The target was a DUF3906 domain-containing protein from Thermoactinomycetaceae, possibly represented here by a single domain. Its binding site joined a glutamate-rich helical stretch, which also carried a phenylalanine, to a β-strand containing a tryptophan. The binder was a 120-residue nanobody. All structures and binding effects described here came from computation rather than measurement.

Target sequence: MSRELYLYRLVAEKEPDGSYNVIVLAPTEEKAFEYAEKELERYTIKTPAVKEWVIEEKKRVRQGTGYVLNGSERKENDK

Starting nanobody: EVQLVESGGGLVQAGGSLRLSCAASGFAASDYNMYWYRQAPGKEREWVAAIMTDGILLYADSVKGRFTISRDNSKNTVYLQMNSLKPEDTAVYYCNVKPAGDDDEANRYWGQGTQVTVSS

Here is the predicted structure of the unmutated complex.
Amino acid sequence: MSRELYLYRLVAEKEPDGSYNVIVLAPTEEKAFEYAEKELERYTIKTPAVKEWVIEEKKRVRQGTGYVLNGSERKENDK
Amino acid sequence: EVQLVESGGGLVQAGGSLRLSCAASGFAASDYNMYWYRQAPGKEREWVAAIMTDGILLYADSVKGRFTISRDNSKNTVYLQMNSLKPEDTAVYYCNVKPAGDDDEANRYWGQGTQVTVSS
């Protein structure tokens, strides 16, 4: 039987400020970090110096699994 | 022989602090990703924090901002500084290590654990 997969949301804290939210499918927290680091490298031309990651959410994968992210695409004046 | 020995556990009141140590022998702690796990009675063992060989830190959300993992290579020891402790932090805390880039779970080594009890 294949290993169960979870949908992880990780936050990479970067200096001096800001963060990335990285979402990956992985069977364990260790793999989630490995995959998230790789995805961040693909996303960025110059990978920022990230010293700290937090696994903020973990969900078992099933139809309809997902996360809502509060990102910069939202209009600030509507808040 | 590869060995990990946890220490620093004890009984502490909520809001208090403890510093756990994981002393490594038989290998250089800097060559391995090092992890803290905990297990409360009747619960599954859960991951808490990690320090990677390149110094990157990884935390579970439940301990972020309260716990700090660090490594002192001169003492071949990894630490977990636990501040603002809550009763739900009560557990046996285990450290373990795995060679960087190694997917074989047989190469993961566990300590025997140290008990942390947080009273209200």

Residues are numbered sequentially along each chain, not by an antibody scheme, and every change was made in the binder. At the start, binder residues L57, Y59 and D61 formed backbone hydrogen bonds along the target strand from K51 to I55. The CDR2 side chains M52, I56 and L58 rested on target F33, while binder Y35, K98 and R108 engaged target E30.

Trial 1 introduced G55→A/Y59→F in CDR2. The variant's predicted affinity was about the same as that of the starting design, which remained the running best. Alanine, like glycine, only grazed target K51. Phenylalanine preserved the tyrosine's packing on target E52 and its backbone bonds to W53 and I55, suggesting that these contacts did not need the hydroxyl.

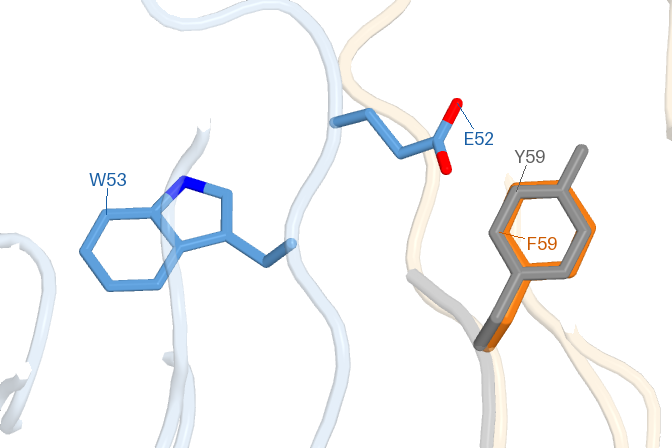
Y59→F beside target E52 and W53, with the old side chain in gray, the new one in orange and target residues in blue. Here and below, any dashes link polar atoms that lie close in one sampled model; some don't hold up in repeat predictions, and the text doesn't count them.

In trial 2, L57→S/K98→Y/D103→N greatly impaired predicted binding and was discarded. Binder L57 had paired with the target strand, and in CDR3, K98 and D103 had formed salt bridges to target E30 and K31, respectively. Neutral replacements cannot form such bridges, a plausible cost, but the variant could not be placed reliably on the target.

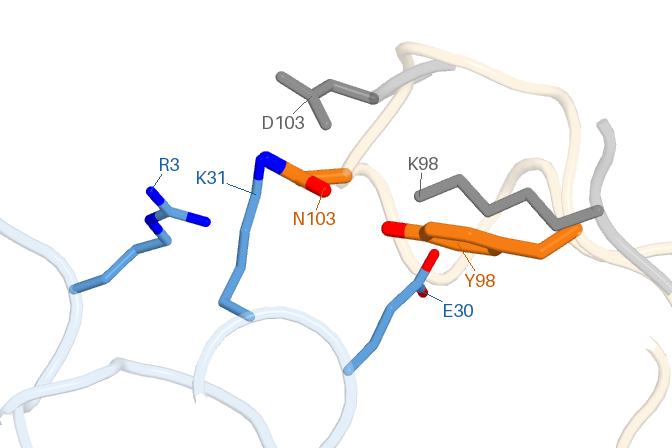
D103→N and K98→Y, laid onto the earlier pose, with target R3, E30 and K31.

Trial 3 made the CDR2 changes I56→Q/L57→K/L58→A. The computed effect was favorable, and this became the running best. Isoleucine had rested on target F33, whereas glutamine lay against E37 and hydrogen-bonded to W53. Lysine kept the backbone bond to target W53 but not to K51, and alanine still packed on F33 and W53.

Binder A50 now reached target F33, Y37 replaced Y35 as a hydrogen-bond partner of target E30, and K98 lost its salt bridge. Binder K64 switched from target E52 to E13. The smaller side chain at 58 may have let the surfaces settle differently, although no single change could be credited.

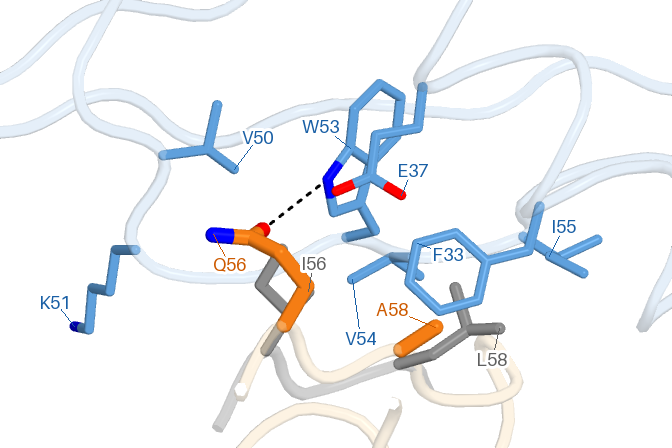
I56→Q and L58→A with target F33, E37 and residues V50 through I55.

In trial 4, the binder with Y35→K/Y59→I was predicted to underperform the running best by a wide margin, and was dropped. The tyrosines had packed on target E30 and E52, respectively. Lysine might seem a natural partner for E30, but no dependable model of the complex emerged. Losing the broad faces of the rings may have outweighed any charge attraction.

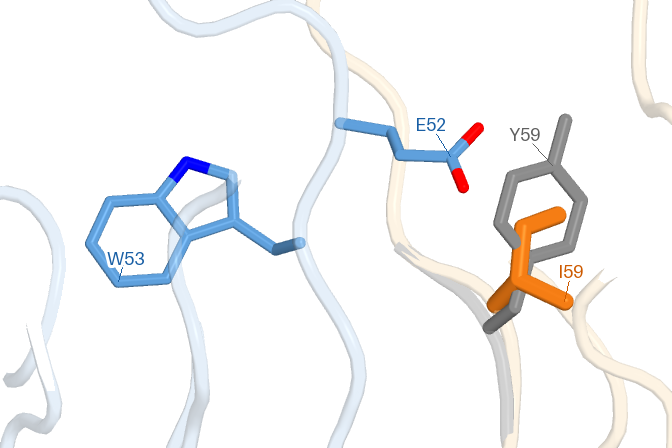
Y59→I, laid onto the earlier pose, with target E52 and W53.

Trial 5 tested A29→L/Y59→F, which improved modelled binding and was carried forward. Binder position 29, in CDR1, had no persistent target contact before or after. F59 reproduced the tyrosine's contacts, and binder K64 lost its bridge to target E13. The contacts did not explain the gain. Since Y59→F had been part of a neutral pair earlier, an indirect effect of L29 was possible but unproven.

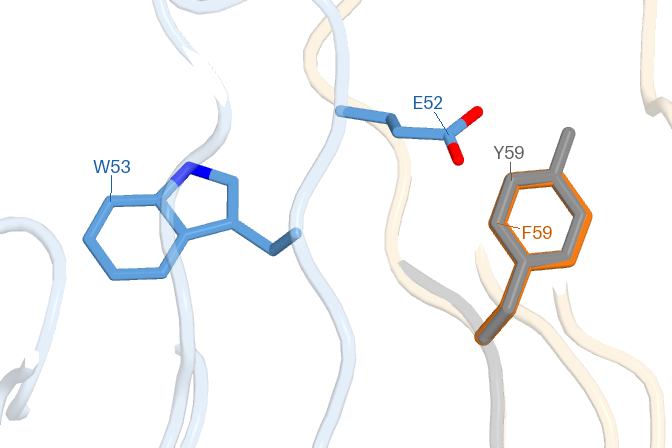
Y59→F with target E52 and W53.

Trial 6 introduced K57→T/A58→G. Predicted affinity was lower, and the running best stood. Threonine added hydrogen bonds to the backbone of target K51, and binder Y35 and W47 gained contacts on the helix. Glycine, however, only brushed target F33 and W53, where alanine had packed. Removing a methyl group from this aromatic patch may have cost more than the new contacts returned.

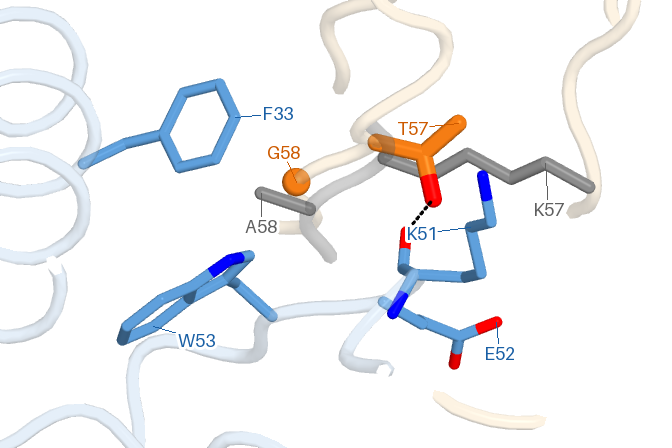
K57→T and A58→G with target F33, K51, E52 and W53.

In trial 7, F59→H/N96→R weakened predicted binding and was not kept. Histidine retained the backbone bonds but no longer packed on target E52. In CDR3, where asparagine had scarcely reached target E30, arginine packed against it and formed a salt bridge. Binder K98 also regained its bridge to E30, but D103 lost its bridge to target K31, and K64 traded target E56 for E13. Extra charge pairing at E30 apparently did not offset the losses.

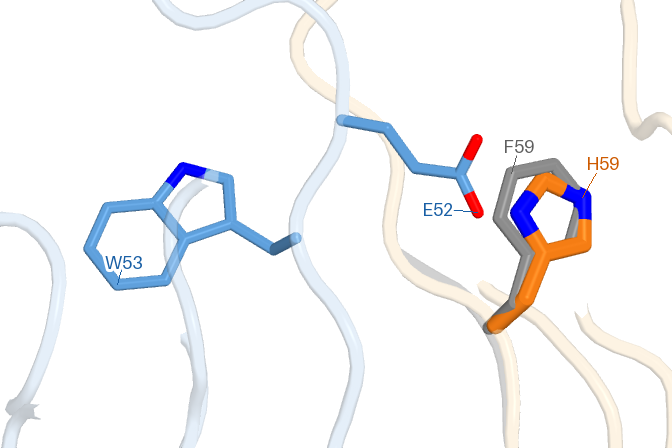
F59→H with target E52 and W53.

Trial 8 combined K57→T/F59→Y. The computed effect was unfavorable, so neither was retained. Both positions kept their contacts with the target strand, and binder Q56 gained a hydrogen bond to target E37, so the contacts offered no clear cause. K57→T had now appeared in two weaker variants, hinting that lysine's positive charge suited this acidic site, though the restored hydroxyl could also have mattered.

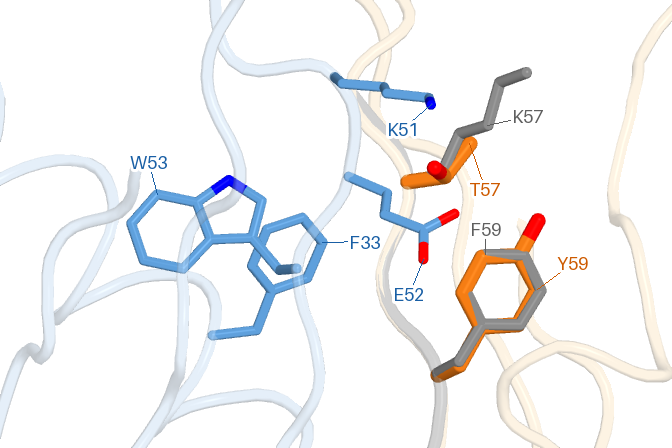
F59→Y and K57→T with target F33, K51, E52 and W53.

In trial 9, the binder with A58→S/F59→S was predicted to fall far short of the running best and was set aside. S58 still packed on target F33 and W53. S59 kept the backbone bonds but exchanged packing on target E52 for a hydrogen bond, and binder K98 came near the like-charged target K31. A small polar group was probably a poor substitute for the ring, and a hydroxyl at 58 may have been unwelcome against aromatic side chains.

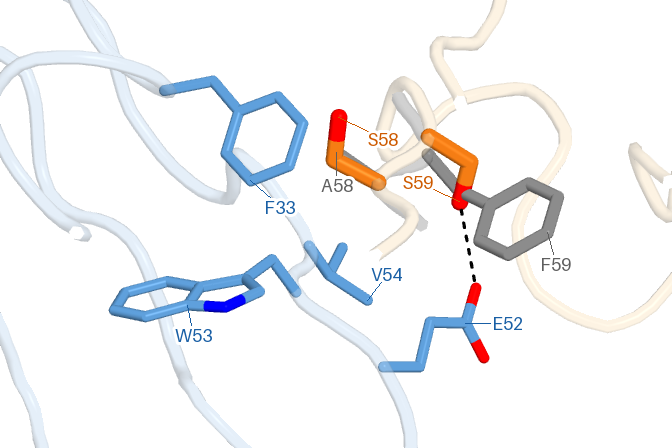
F59→S and A58→S with target F33, E52, W53 and V54.

Trial 10 tested Y35→H/A50→P/N96→I, which sharply worsened modelled binding and was rejected. Binder Y35 had packed on target E30, N96 had grazed it, and A50 had rested on target F33. The variant gave no trustworthy binding arrangement to inspect. Proline lacks a backbone NH and may have distorted the nanobody's own strand at position 50, but the other changes could not be excluded.

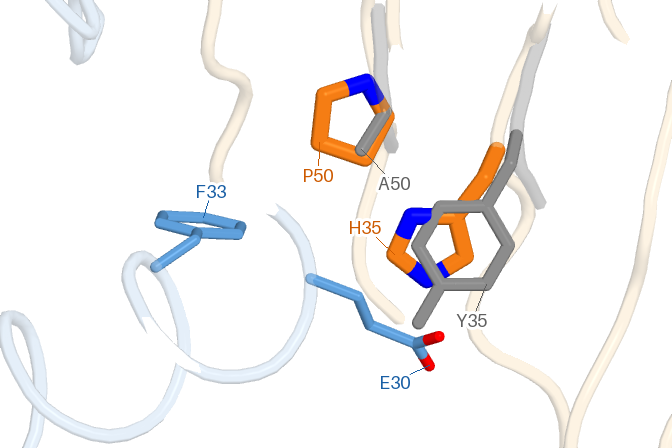
Y35→H and A50→P with target E30 and F33.

Trial 11 introduced K57→D/F59→P. Predicted affinity was much lower, leaving the running best unchanged. Both original residues had bonded to the target strand through their backbones, and the variant's position on the target was uncertain. Proline cannot donate the hydrogen bond that strand pairing requires, and aspartate brought negative charge toward an acidic surface. Either could have been responsible.

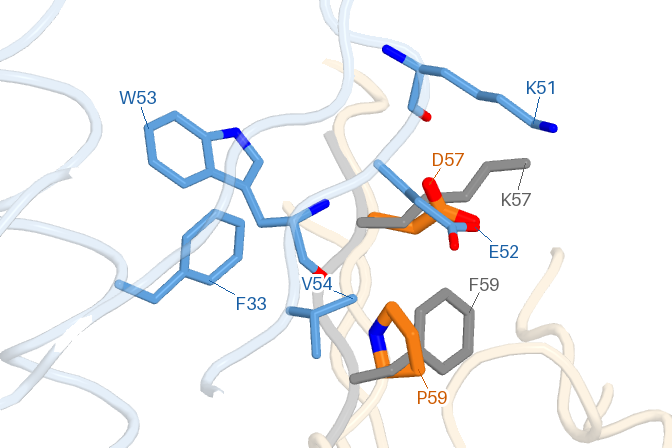
F59→P and K57→D, laid onto the earlier pose, with target F33 and K51 through V54.

In trial 12, K57→R/F59→N reduced predicted binding and was not adopted. Arginine preserved the positive charge and the backbone bond to target W53, and added a hydrogen bond to the backbone of K51. Asparagine kept the strand pairing but, like serine, hydrogen-bonded to target E52 instead of packing on it. The lost packing seemed the likelier cause.

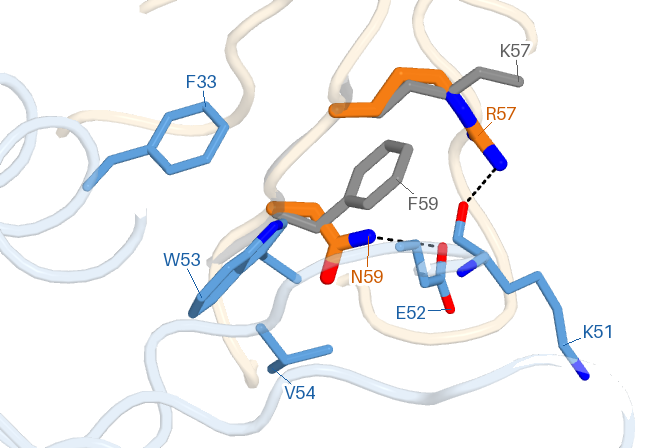
F59→N and K57→R with target F33 and K51 through V54.

Trial 13 made the CDR2 changes M52→V/D54→S. The computed effect was favorable, and the variant became the running best. Valine packed on target F33 as methionine had. Aspartate had sat near the like-charged target E37, whereas serine made no lasting contact. Binder Q56 gave up its hydrogen bond to target W53, packed on F33 and V50, and bonded to the V50 backbone. Relief of repulsion and a better seat for Q56 may both have contributed.

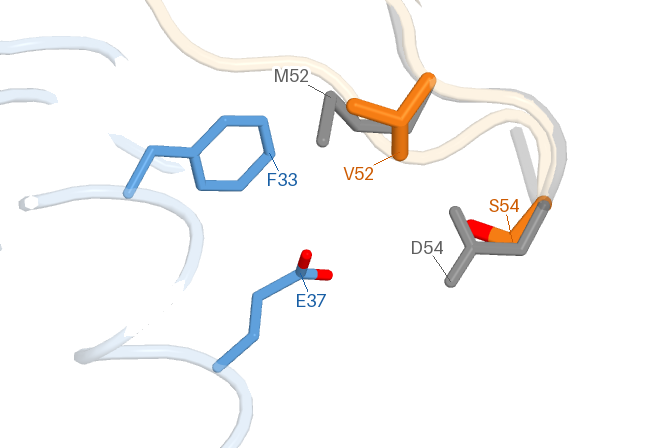
M52→V and D54→S with target F33 and E37.

In trial 14, the binder with Y35→D/A58→Y/D103→R was predicted to bind far more weakly than the running best and was discarded. No reliable complex was obtained, but each change carried a chemical risk. Aspartate replaced a ring that had packed on the acidic target E30. Tyrosine added bulk where alanine had fitted against target F33 and W53. Arginine reversed the charge that had paired with target K31, although it also removed a repulsion with E34.

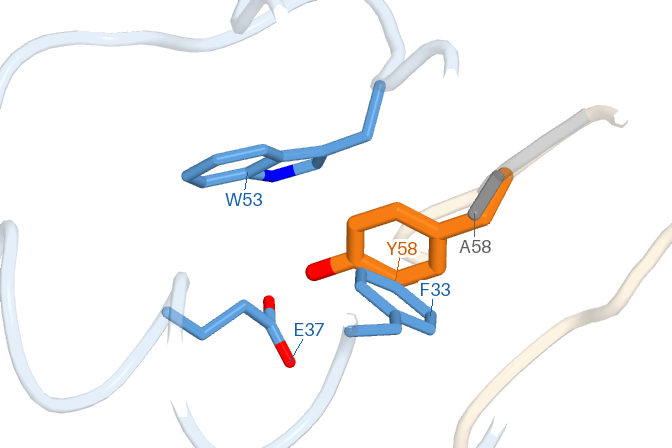
A58→Y, laid onto the earlier pose, with target F33, E37 and W53.

Trial 15 tested V52→Y/F59→M, which greatly worsened modelled binding and was not kept. Tyrosine still packed on target F33, and methionine retained the phenylalanine's contacts. However, binder A50 lost touch with target F33, and Q56 left target E37 while regaining its bond to W53. The large ring at 52 may have crowded its neighbors, and flexible methionine may have packed less firmly than phenylalanine.

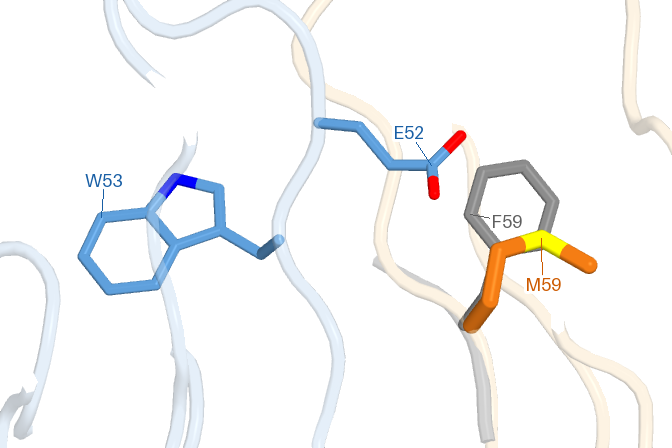
F59→M with target E52 and W53.

Trial 16 introduced Y35→Q/V52→A/F59→I. Predicted affinity was lower, and the running best was retained. Glutamine kept the packing on target E30 and added a hydrogen bond, but binder Y37 lost its own bond there. Alanine still met target F33, and isoleucine kept the strand contacts while also reaching target V54. Binder Q56 lost target V50 and bonded to W53 again. These displaced neighbors may have explained the decline, since the changed positions themselves stayed in contact.

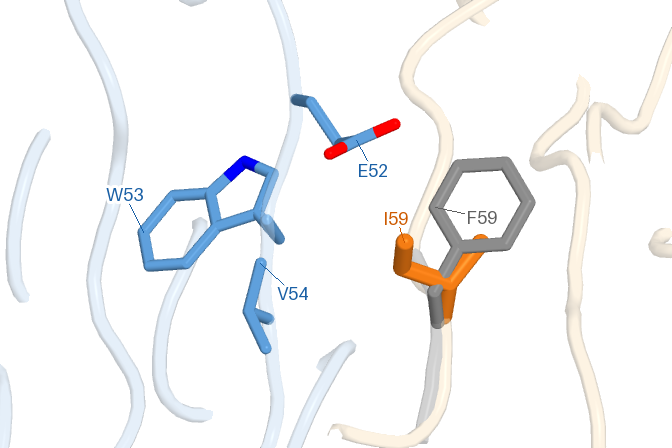
F59→I with target E52, W53 and V54.

The best design overall was that of trial 13, carrying A29→L/M52→V/D54→S/I56→Q/L57→K/L58→A/Y59→F. It was predicted to bind far better than the starting nanobody, and its interface was modelled with confidence.

Final nanobody: EVQLVESGGGLVQAGGSLRLSCAASGFALSDYNMYWYRQAPGKEREWVAAIVTSGQKAFADSVKGRFTISRDNSKNTVYLQMNSLKPEDTAVYYCNVKPAGDDDEANRYWGQGTQVTVSS

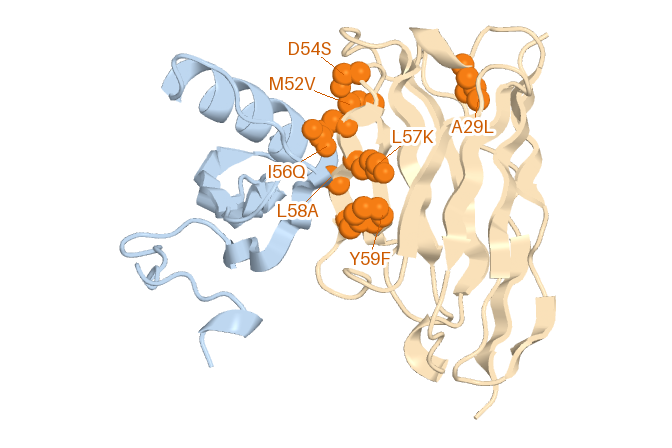
The final complex, with the target in pale blue, the binder in pale orange and side chains that differ from the start as orange spheres.

For this target, the predictions favored backbone pairing of binder positions 57, 59 and 61 with target W53 and I55, supported by an aromatic side chain at 59 lying on target E52. Around target F33, they favored compact nonpolar residues: alanine at 50 and 58 and valine at 52. Glutamine at 56 could both pack there and bond to the backbone of target V50. The acidic surroundings suited lysine at 57 and a neutral residue at 54. The best design also kept Y35, Y37 and R108 on target E30, W47 against target E29 and I55, D103 paired with target K31, and K64 paired with target E56.

Because changes were always tested in groups, these preferences remained inferences. The predictions argued against proline at 50 or 59, tyrosine at 52 or 58, glycine or serine at 58, acidic residues at 35 or 57, and removing the negative charge at 103. They also disfavored giving up the tyrosine at 35 or the six-membered ring at 59, even in exchange for a new hydrogen bond.